# A minibinder for a bS18 alanine N-acetyltransferase

How does a small protein grip a surface that mixes greasy side chains, charged groups and polar backbone? Covering nonpolar atoms generally helps, but every polar group taken from water needs a new partner. That is the problem posed by a patch of strands, helices and loops on the [ribosomal protein bS18]-alanine N-acetyltransferase of Zetaproteobacteria.

Target sequence: MEDLAAVYNLNRQAFDSCWSLQSLYSALESGYELIICEADGELAGYLLSMTILDETQIMQIAVAKSFLRQGVAEAISRFLIDSSSGVAVVLLEVRRSNLAAIALYAKLGFQERGCRKNYYAADASGFSEDALLMDLKLH

Starting binder, 68 residues: QDRMTFDLSPDRVIPFRLLREEVDPDGSRIRRLYLSTDGRIVVRFDAFRLGGRPIVVFRIKPASPDDI

The predicted pose of the binder on its target:
């Protein structure tokens, strides 16, 4: 049961489109960090981050569709925070329109620190979108 | 359970050894720290229940002095 490779391979079969095995290996070799959450033996979600010196940037959080609104994103984010000894700040960027994610980050103690205008490329409607910059200061 | 392997590529399996294990007094949560035998990669493992559902969370990252 504790064979990480076997558990990891099984979970990737259940979560088809989020990460290839080769992409995960490339991210680890480049210094990225990966948190994986399993529920009932299935891949429920993941968080990709990178830490340089004492700053951690959250790059991506994803939750499998069948596990949405069950506390997975919060659990993964709290795990990152709780296992970040030596980290002074956690940083992220989020679409200004993503109110659910912003509410989650606010619940976790993240605060707005700025905005990047037109950071996200224009969609089919022709409108780009701002990124909200948020951070969480740790001791 | 003090051994773990991680398949980083089709041709490579990396063995891990258990450095630490903490179990909450009521047995409800298990935390483990694994280190690859070459010392380059750590895995932090956390097993608990969320709404009665068994959850496993693990973090895979390059090892650093702060992990010990």
């Amino acid at each position: 049961m504790e064979d990480l490779a076997a558990v990891y391979n099984l979970n990737r079969q259940a979560f088809d489109s989020c990460w290839s095995l080769q992409s995960l290996y490339s991210a680890l070799e480049s210094g990225y960090e990966l948190i994986i959450c399993e529920a009932d033996g299935e891949l429920a979600g993941y968080l990709l981050s990178m830490t340089i010196l004492d700053e951690t940037q959250i790059m991506q959080i994803a939750v499998a569709k069948s596990f949405l609104r069950q506390g997975v994103a919060e659990a993964i984010s709290r795990f990152l925070i709780d296992s970040s000894s030596g980290v002074a700040v956690v940083l992220l960027e989020v679409r200004r329109s993503n109110l659910a994610a912003i509410a989650l980050y606010a619940k976790l103690g993240f605060q707005e620190r700025g905005c990047r205008k037109n950071y996200y490329a224009a969609d089919a409607s022709g409108f780009s979108e701002d990124a909200l910059l948020m951070d969480l200061k740790l001791h | 359970q003090d051994r773990m392997t991680f398949d980083l590529s089709p041709d490579r399996v990396i063995p891990f050894r258990l450095l630490r294990e903490e179990v909450d007094p009521d047995g409800s949560r298990i935390r483990r720290l694994y280190l690859s035998t070459d010392g380059r990669i750590v895995v932090r493992f956390d097993a608990f229940r969320l709404g009665g559902r068994p959850i496993v969370v693990f973090r895979i990252k390059p090892a650093s002095p702060d992990d010990i």

All structures here are computed, and every effect on binding is a prediction rather than a measurement.

In the starting model, binder strand 5 pairs with the target's backbone from Leu34 to Asp40. Each design is made from the current lead and compared with it, beginning with this one.

## Around the binder's sheet

Problem: Proline restrains a backbone and glycine frees it. What does Pro54Gly do early in binder strand 5?

Solution: The swap is predicted to be tolerated, leaving the lead unchanged. Glycine keeps the backbone hydrogen bond to target Asp40 and adds another to the same residue. The pose shifts, however, bringing binder Asp7 near the like charge of target Glu2, so gains and costs may cancel.

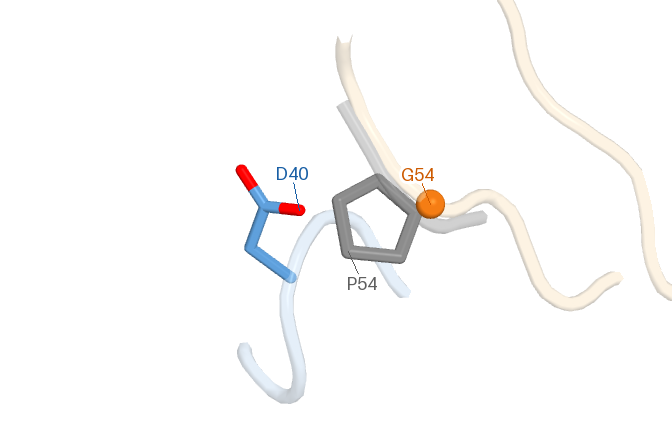
Pro54Gly beside target Asp40, with the old side chain gray, the new one orange and the target blue. The close-ups each come from a single predicted structure, whose polar contacts are dashed; the text goes by what most predictions agree on, which may be fewer bonds.

Problem: Further along that strand, what happens when Ile60Gly removes a branched side chain?

Solution: This too is predicted to be tolerated, without improvement. Both residues make a backbone hydrogen bond with target Leu34, an interaction that needs no side chain. Elsewhere, binder Ile14 comes to rest against target Tyr25.

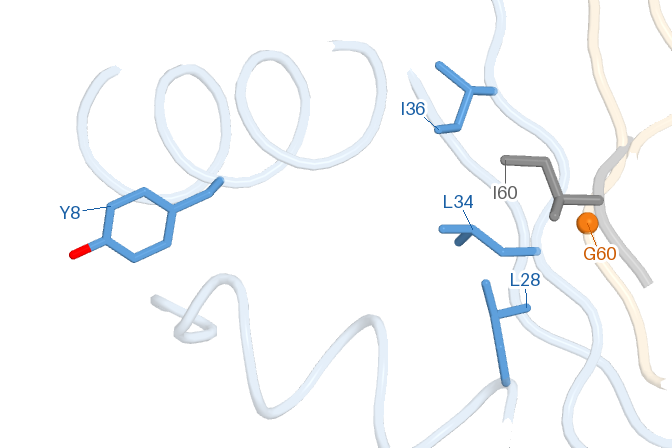
Ile60Gly with target Tyr8, Leu28, Leu34 and Ile36.

Problem: Leu8Phe/Phe45Leu adds an aromatic ring to binder strand 1 and takes one from strand 4. How does the pair fare?

Solution: The predicted effect is neutral. Binder position 8 goes from grazing target Tyr25 to grazing Leu21, while position 45 has no lasting target contact in either form. Both seem too peripheral here to matter much.

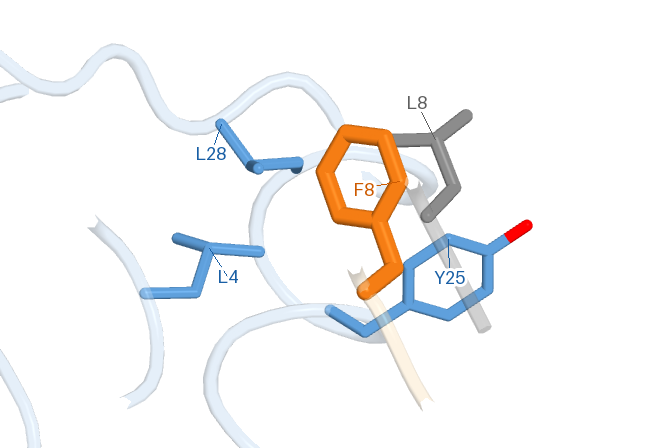
Leu8Phe with target Leu4, Tyr25 and Leu28.

Problem: What follows from Tyr34Asn, which puts a small amide in place of a ring on binder strand 3?

Solution: It is predicted to be damaging and is dropped. The contacts do not explain why: binder Tyr34 has no steady hold on the target, and the variant cannot be placed reliably. The ring may support the binder's own fold.

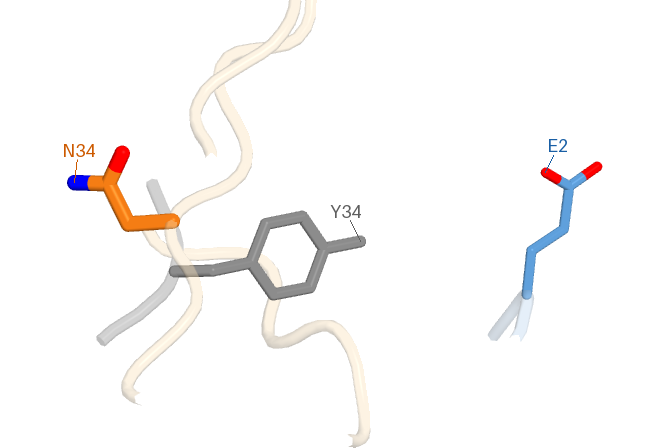
Tyr34Asn with target Glu2.

Problem: Back on binder strand 1, does the shorter side chain of Leu8Val change anything?

Solution: Valine is predicted to be tolerated, with no gain. A faint touch on target Tyr25 becomes one on Gln22. In the shifted pose, binder Arg12 meets target Tyr25 and binder Ile60 meets target Leu34, while binder Arg53 leaves target Phe67.

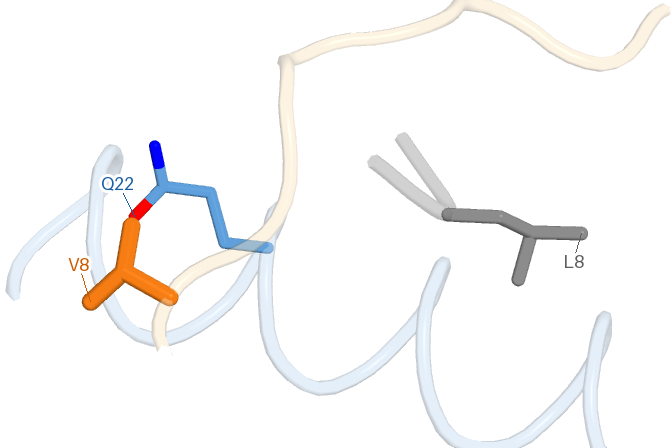
Leu8Val near target Gln22, with the old binder laid onto the new pose.

Problem: Asp7Glu lengthens an acid on the same strand by one carbon. What is the result?

Solution: Predicted binding stays about level. The pose moves, and the acid brushes target Leu4 instead of Tyr25. Neither version engages firmly, which may be why the extra reach matters little.

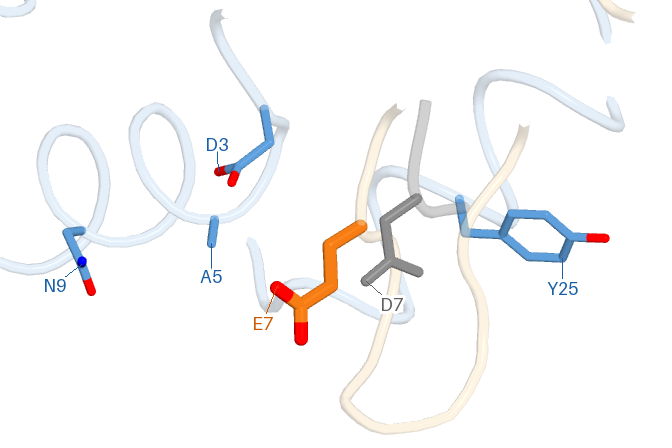
Asp7Glu with target Asp3, Ala5, Asn9 and Tyr25.

Problem: How does binder strand 4 take Leu50His, a change from hydrocarbon to polar ring?

Solution: The swap is predicted to be tolerated, and the starting design remains the current lead. Leucine lies against target Gly71, whereas histidine finds no steady partner. Binder Arg53 also slips off target Phe67, so both contacts appear dispensable.

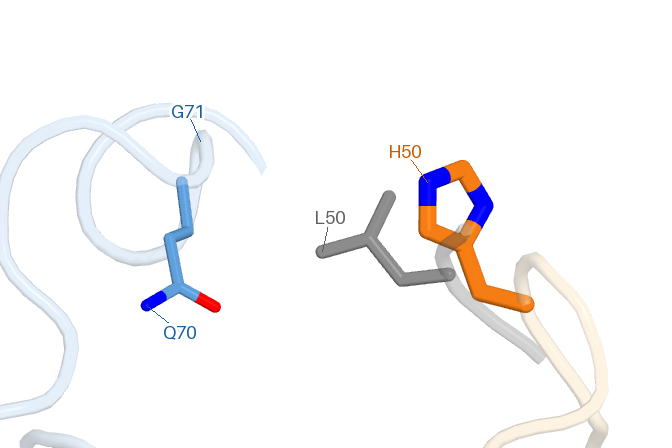
Leu50His with target Gln70 and Gly71.

## The middle of strand 5

Problem: Phe58Arg exchanges a binder aromatic ring for a long, positively charged side chain. Which way does it go?

Solution: It is predicted to be strongly advantageous and becomes the current lead. Phenylalanine rests on target Ile36 and Glu38. Arginine keeps both the packing and the backbone hydrogen bond with Ile36, and forms salt bridges with target Asp3 and Glu38. A cation on a hydrocarbon stem plausibly suits this acid-rimmed spot better than a ring.

The pose also shifts. Binder Phe6 and Asp7 engage the target's N-terminus, while binder residues 53 to 55 give up some contacts with target Ala39 and Asp40.

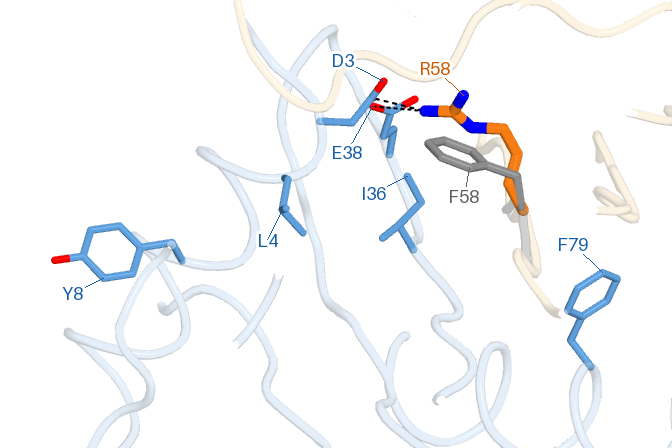
Phe58Arg with target Asp3, Leu4, Tyr8, Ile36, Glu38 and Phe79.

Problem: Isoleucine is nonpolar and common in strands. What does Arg58Ile do to the binder?

Solution: The swap is predicted to be severely damaging, so arginine stays. No dependable pose emerges, but isoleucine cannot form arginine's salt bridges. With both nonpolar residues faring far worse here, positive charge is the likely advantage.

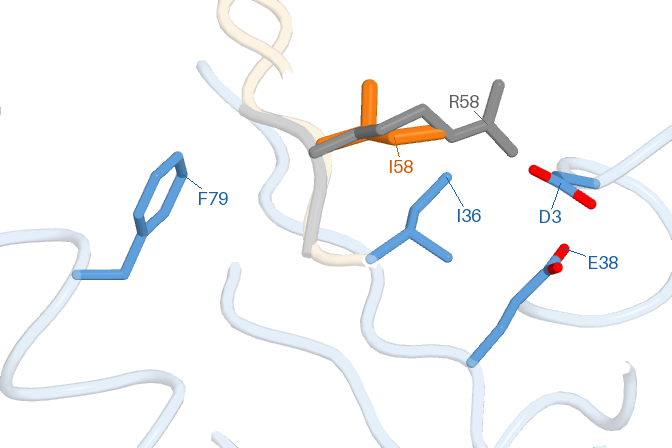
Arg58Ile with target Asp3, Ile36, Glu38 and Phe79.

Problem: Next door, Val57Leu adds one carbon and moves the branch outward. Does that matter?

Solution: Leucine is predicted to be advantageous and joins Arg58 in the current lead. Valine contacts target Cys37 and Phe79; leucine retains both and also reaches Ile76. It probably fills the hydrophobic space between the target's strand and helix more fully.

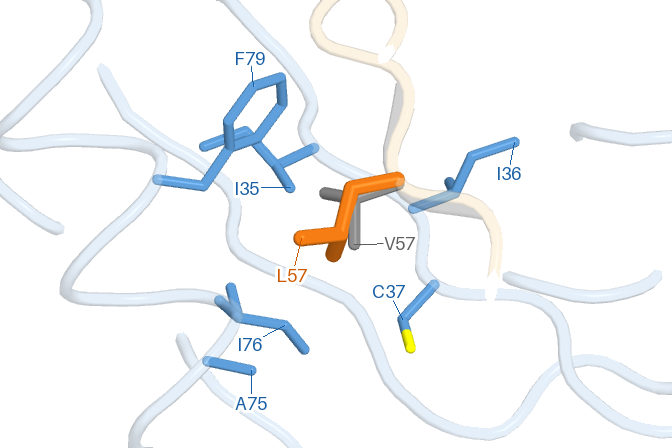
Val57Leu with target Ile35, Ile36, Cys37, Ala75, Ile76 and Phe79.

## Flanking strands and loops

Problem: What happens when Arg44Pro puts a proline into binder strand 4?

Solution: It is predicted to be tolerated, though not carried forward. Arginine only skims target Phe79 and Ser83, while proline sits against both. Contacts elsewhere are both gained and lost. Proline often disrupts strands, and the closer packing may offset any such cost.

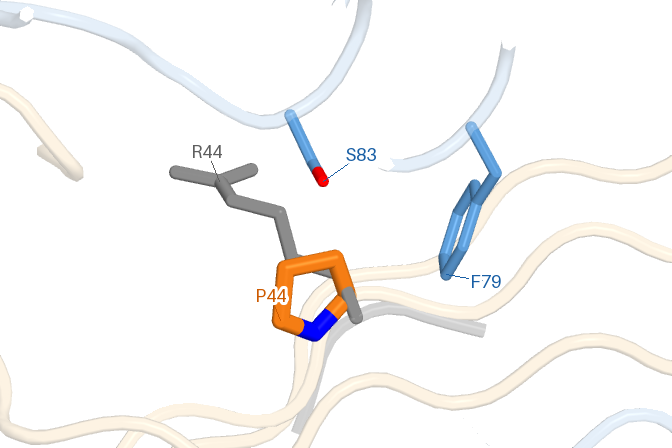
Arg44Pro with target Phe79 and Ser83.

Problem: Asp7Met/Pro10Glu removes an acid from binder strand 1 and adds one to the following loop. What is the net effect?

Solution: Together the swaps are predicted to be neutral. Methionine stays against target Glu2 and removes a like-charge encounter with Asp3, but the hydrogen bonds to target Asp3 and Leu4 go too, perhaps an even trade. Binder position 10 remains marginal, brushing target Tyr25 instead of Glu2.

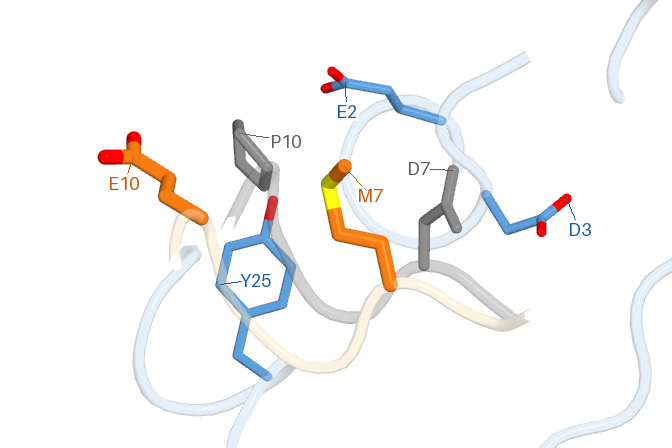
Asp7Met/Pro10Glu with target Glu2, Asp3 and Tyr25.

Problem: On binder strand 4, how does Phe45Met, a flexible chain for a rigid ring, fare?

Solution: Methionine is predicted to be tolerated, with no benefit. Either residue only grazes target Phe79. Elsewhere, binder Leu57 picks up target Ala75, and binder Arg58 loses its salt bridge to target Glu38.

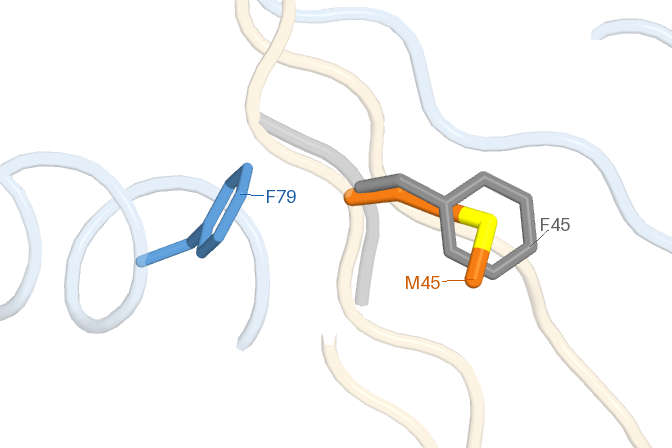
Phe45Met with target Phe79.

Problem: Asp66Asn removes a negative charge from the binder's tail. Does the target notice?

Solution: Predicted binding is essentially unchanged, and the current lead stands. Acid and amide alike make only glancing contact with target Ser85 and Gly86. The bridge from binder Arg58 to target Glu38 again disappears without evident cost, suggesting that it is not essential.

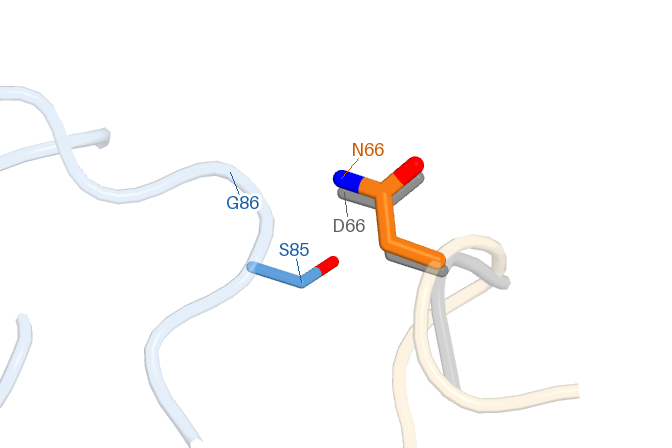
Asp66Asn with target Ser85 and Gly86.

## Strand 5 and the wider sheet

Problem: What does Val56Pro, which closes a ring onto the backbone, do in binder strand 5?

Solution: It is predicted to be highly damaging and is discarded. Valine makes a backbone hydrogen bond with target Glu38. Proline has no stable target contact, and the binder adopts a different pose. Its missing amide hydrogen and restricted backbone probably spoil the strand pairing.

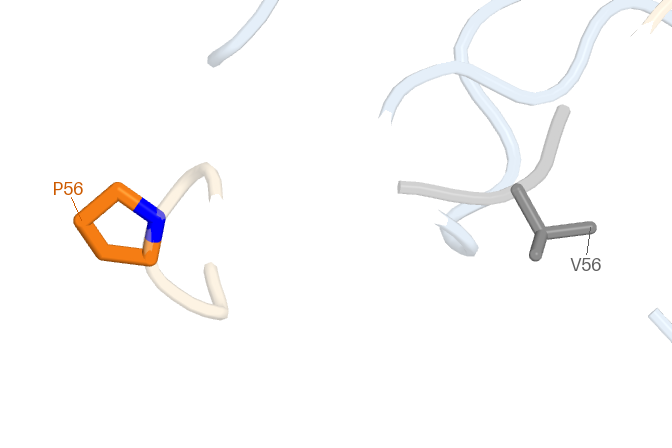
Val56Pro, with the old binder laid onto the new pose and no target residue close enough to draw.

Problem: And what of Val56Asn, a small polar residue at the same position?

Solution: Asparagine is predicted to be tolerated, without displacing valine. The backbone bond to target Glu38 survives, and binder Phe6 gains contact with target Leu28. This position appears to depend more on its backbone than on its side chain.

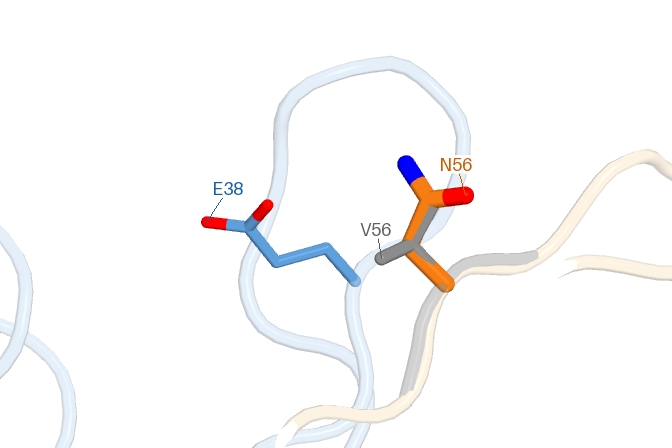
Val56Asn with target Glu38.

Problem: Leu57Met gives the binder a longer, unbranched side chain. How does it compare?

Solution: The two are predicted to be about equal, so leucine remains. Methionine keeps target Cys37, Ile76 and Phe79 and adds Ala75. Both residues reach Ile76, which valine does not, and further reach seems to bring no net benefit.

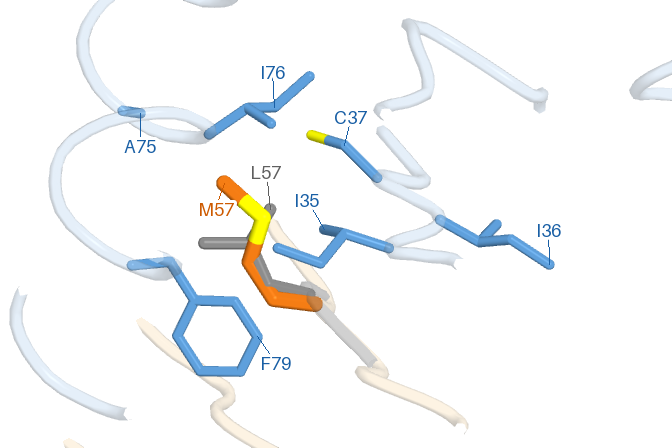
Leu57Met with target Ile35, Ile36, Cys37, Ala75, Ile76 and Phe79.

Problem: Asp7Arg/Ile41Trp reverses a charge on binder strand 1 and adds a large ring to strand 4. What results?

Solution: The pair is predicted to be advantageous and becomes the current lead. Binder Asp7 touches target Glu2 and hydrogen-bonds with Asp3 and Leu4, but sits near Asp3's like charge. Arginine trades these interactions for a salt bridge with Glu2. Binder Ile41 has no steady target contact, whereas tryptophan lies on target Leu28 and Glu29; binder Phe6 and Ile60 also close onto Leu28. Better charge matching and added burial are both plausible causes, and neither swap is tested alone.

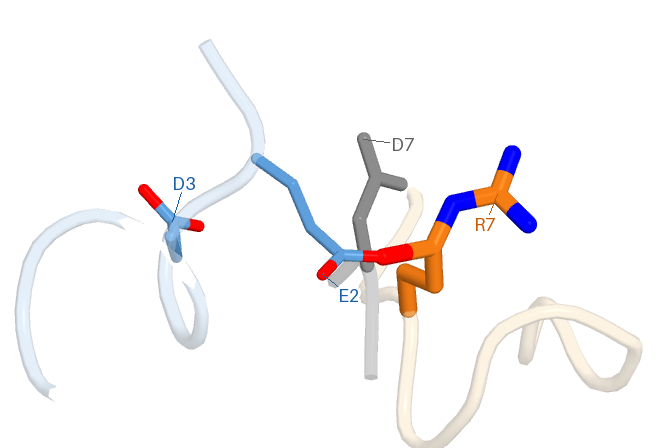
Asp7Arg with target Glu2 and Asp3.

## The whole interface

The best design carries Asp7Arg/Ile41Trp/Val57Leu/Phe58Arg. It is predicted to be far better than the start, and its interface is modelled with confidence.

Final binder: QDRMTFRLSPDRVIPFRLLREEVDPDGSRIRRLYLSTDGRWVVRFDAFRLGGRPIVLRRIKPASPDDI

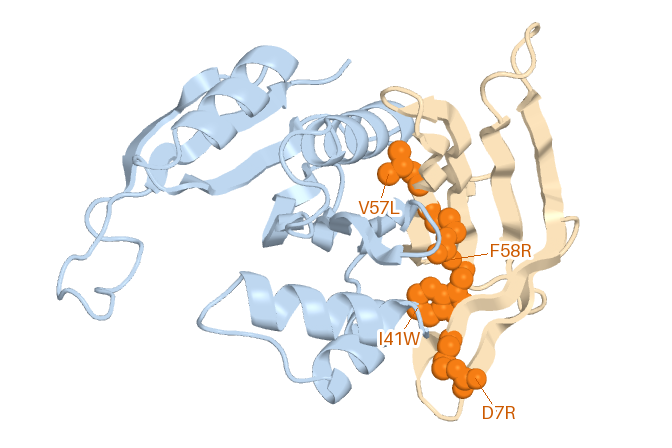
The final complex, with the target pale blue, the binder pale orange and the side chains that differ from the start as orange spheres.

What, then, does this target want? The predictions favor a paired strand, with binder positions 56, 58 and 60 bonding through their backbones to target Glu38, Ile36 and Leu34. On that strand they favor leucine or methionine at 57, reaching target Cys37, Ile76 and Phe79, and arginine at 58, which bridges to target Asp3 in the final model. Binder Arg53 and Arg59 pair with target Asp40 and Glu33, although no swap tests them.

Beyond that strand, the predictions favor binder Arg7 and Trp41 together, a cation by target Glu2 and a broad ring over target Leu28 and Glu29. Binder positions 8, 45, 50 and 66 look permissive for the swaps tried. The changes to avoid in the binder, on these predictions, are proline at 56, a nonpolar replacement for Arg58, and asparagine in place of Tyr34.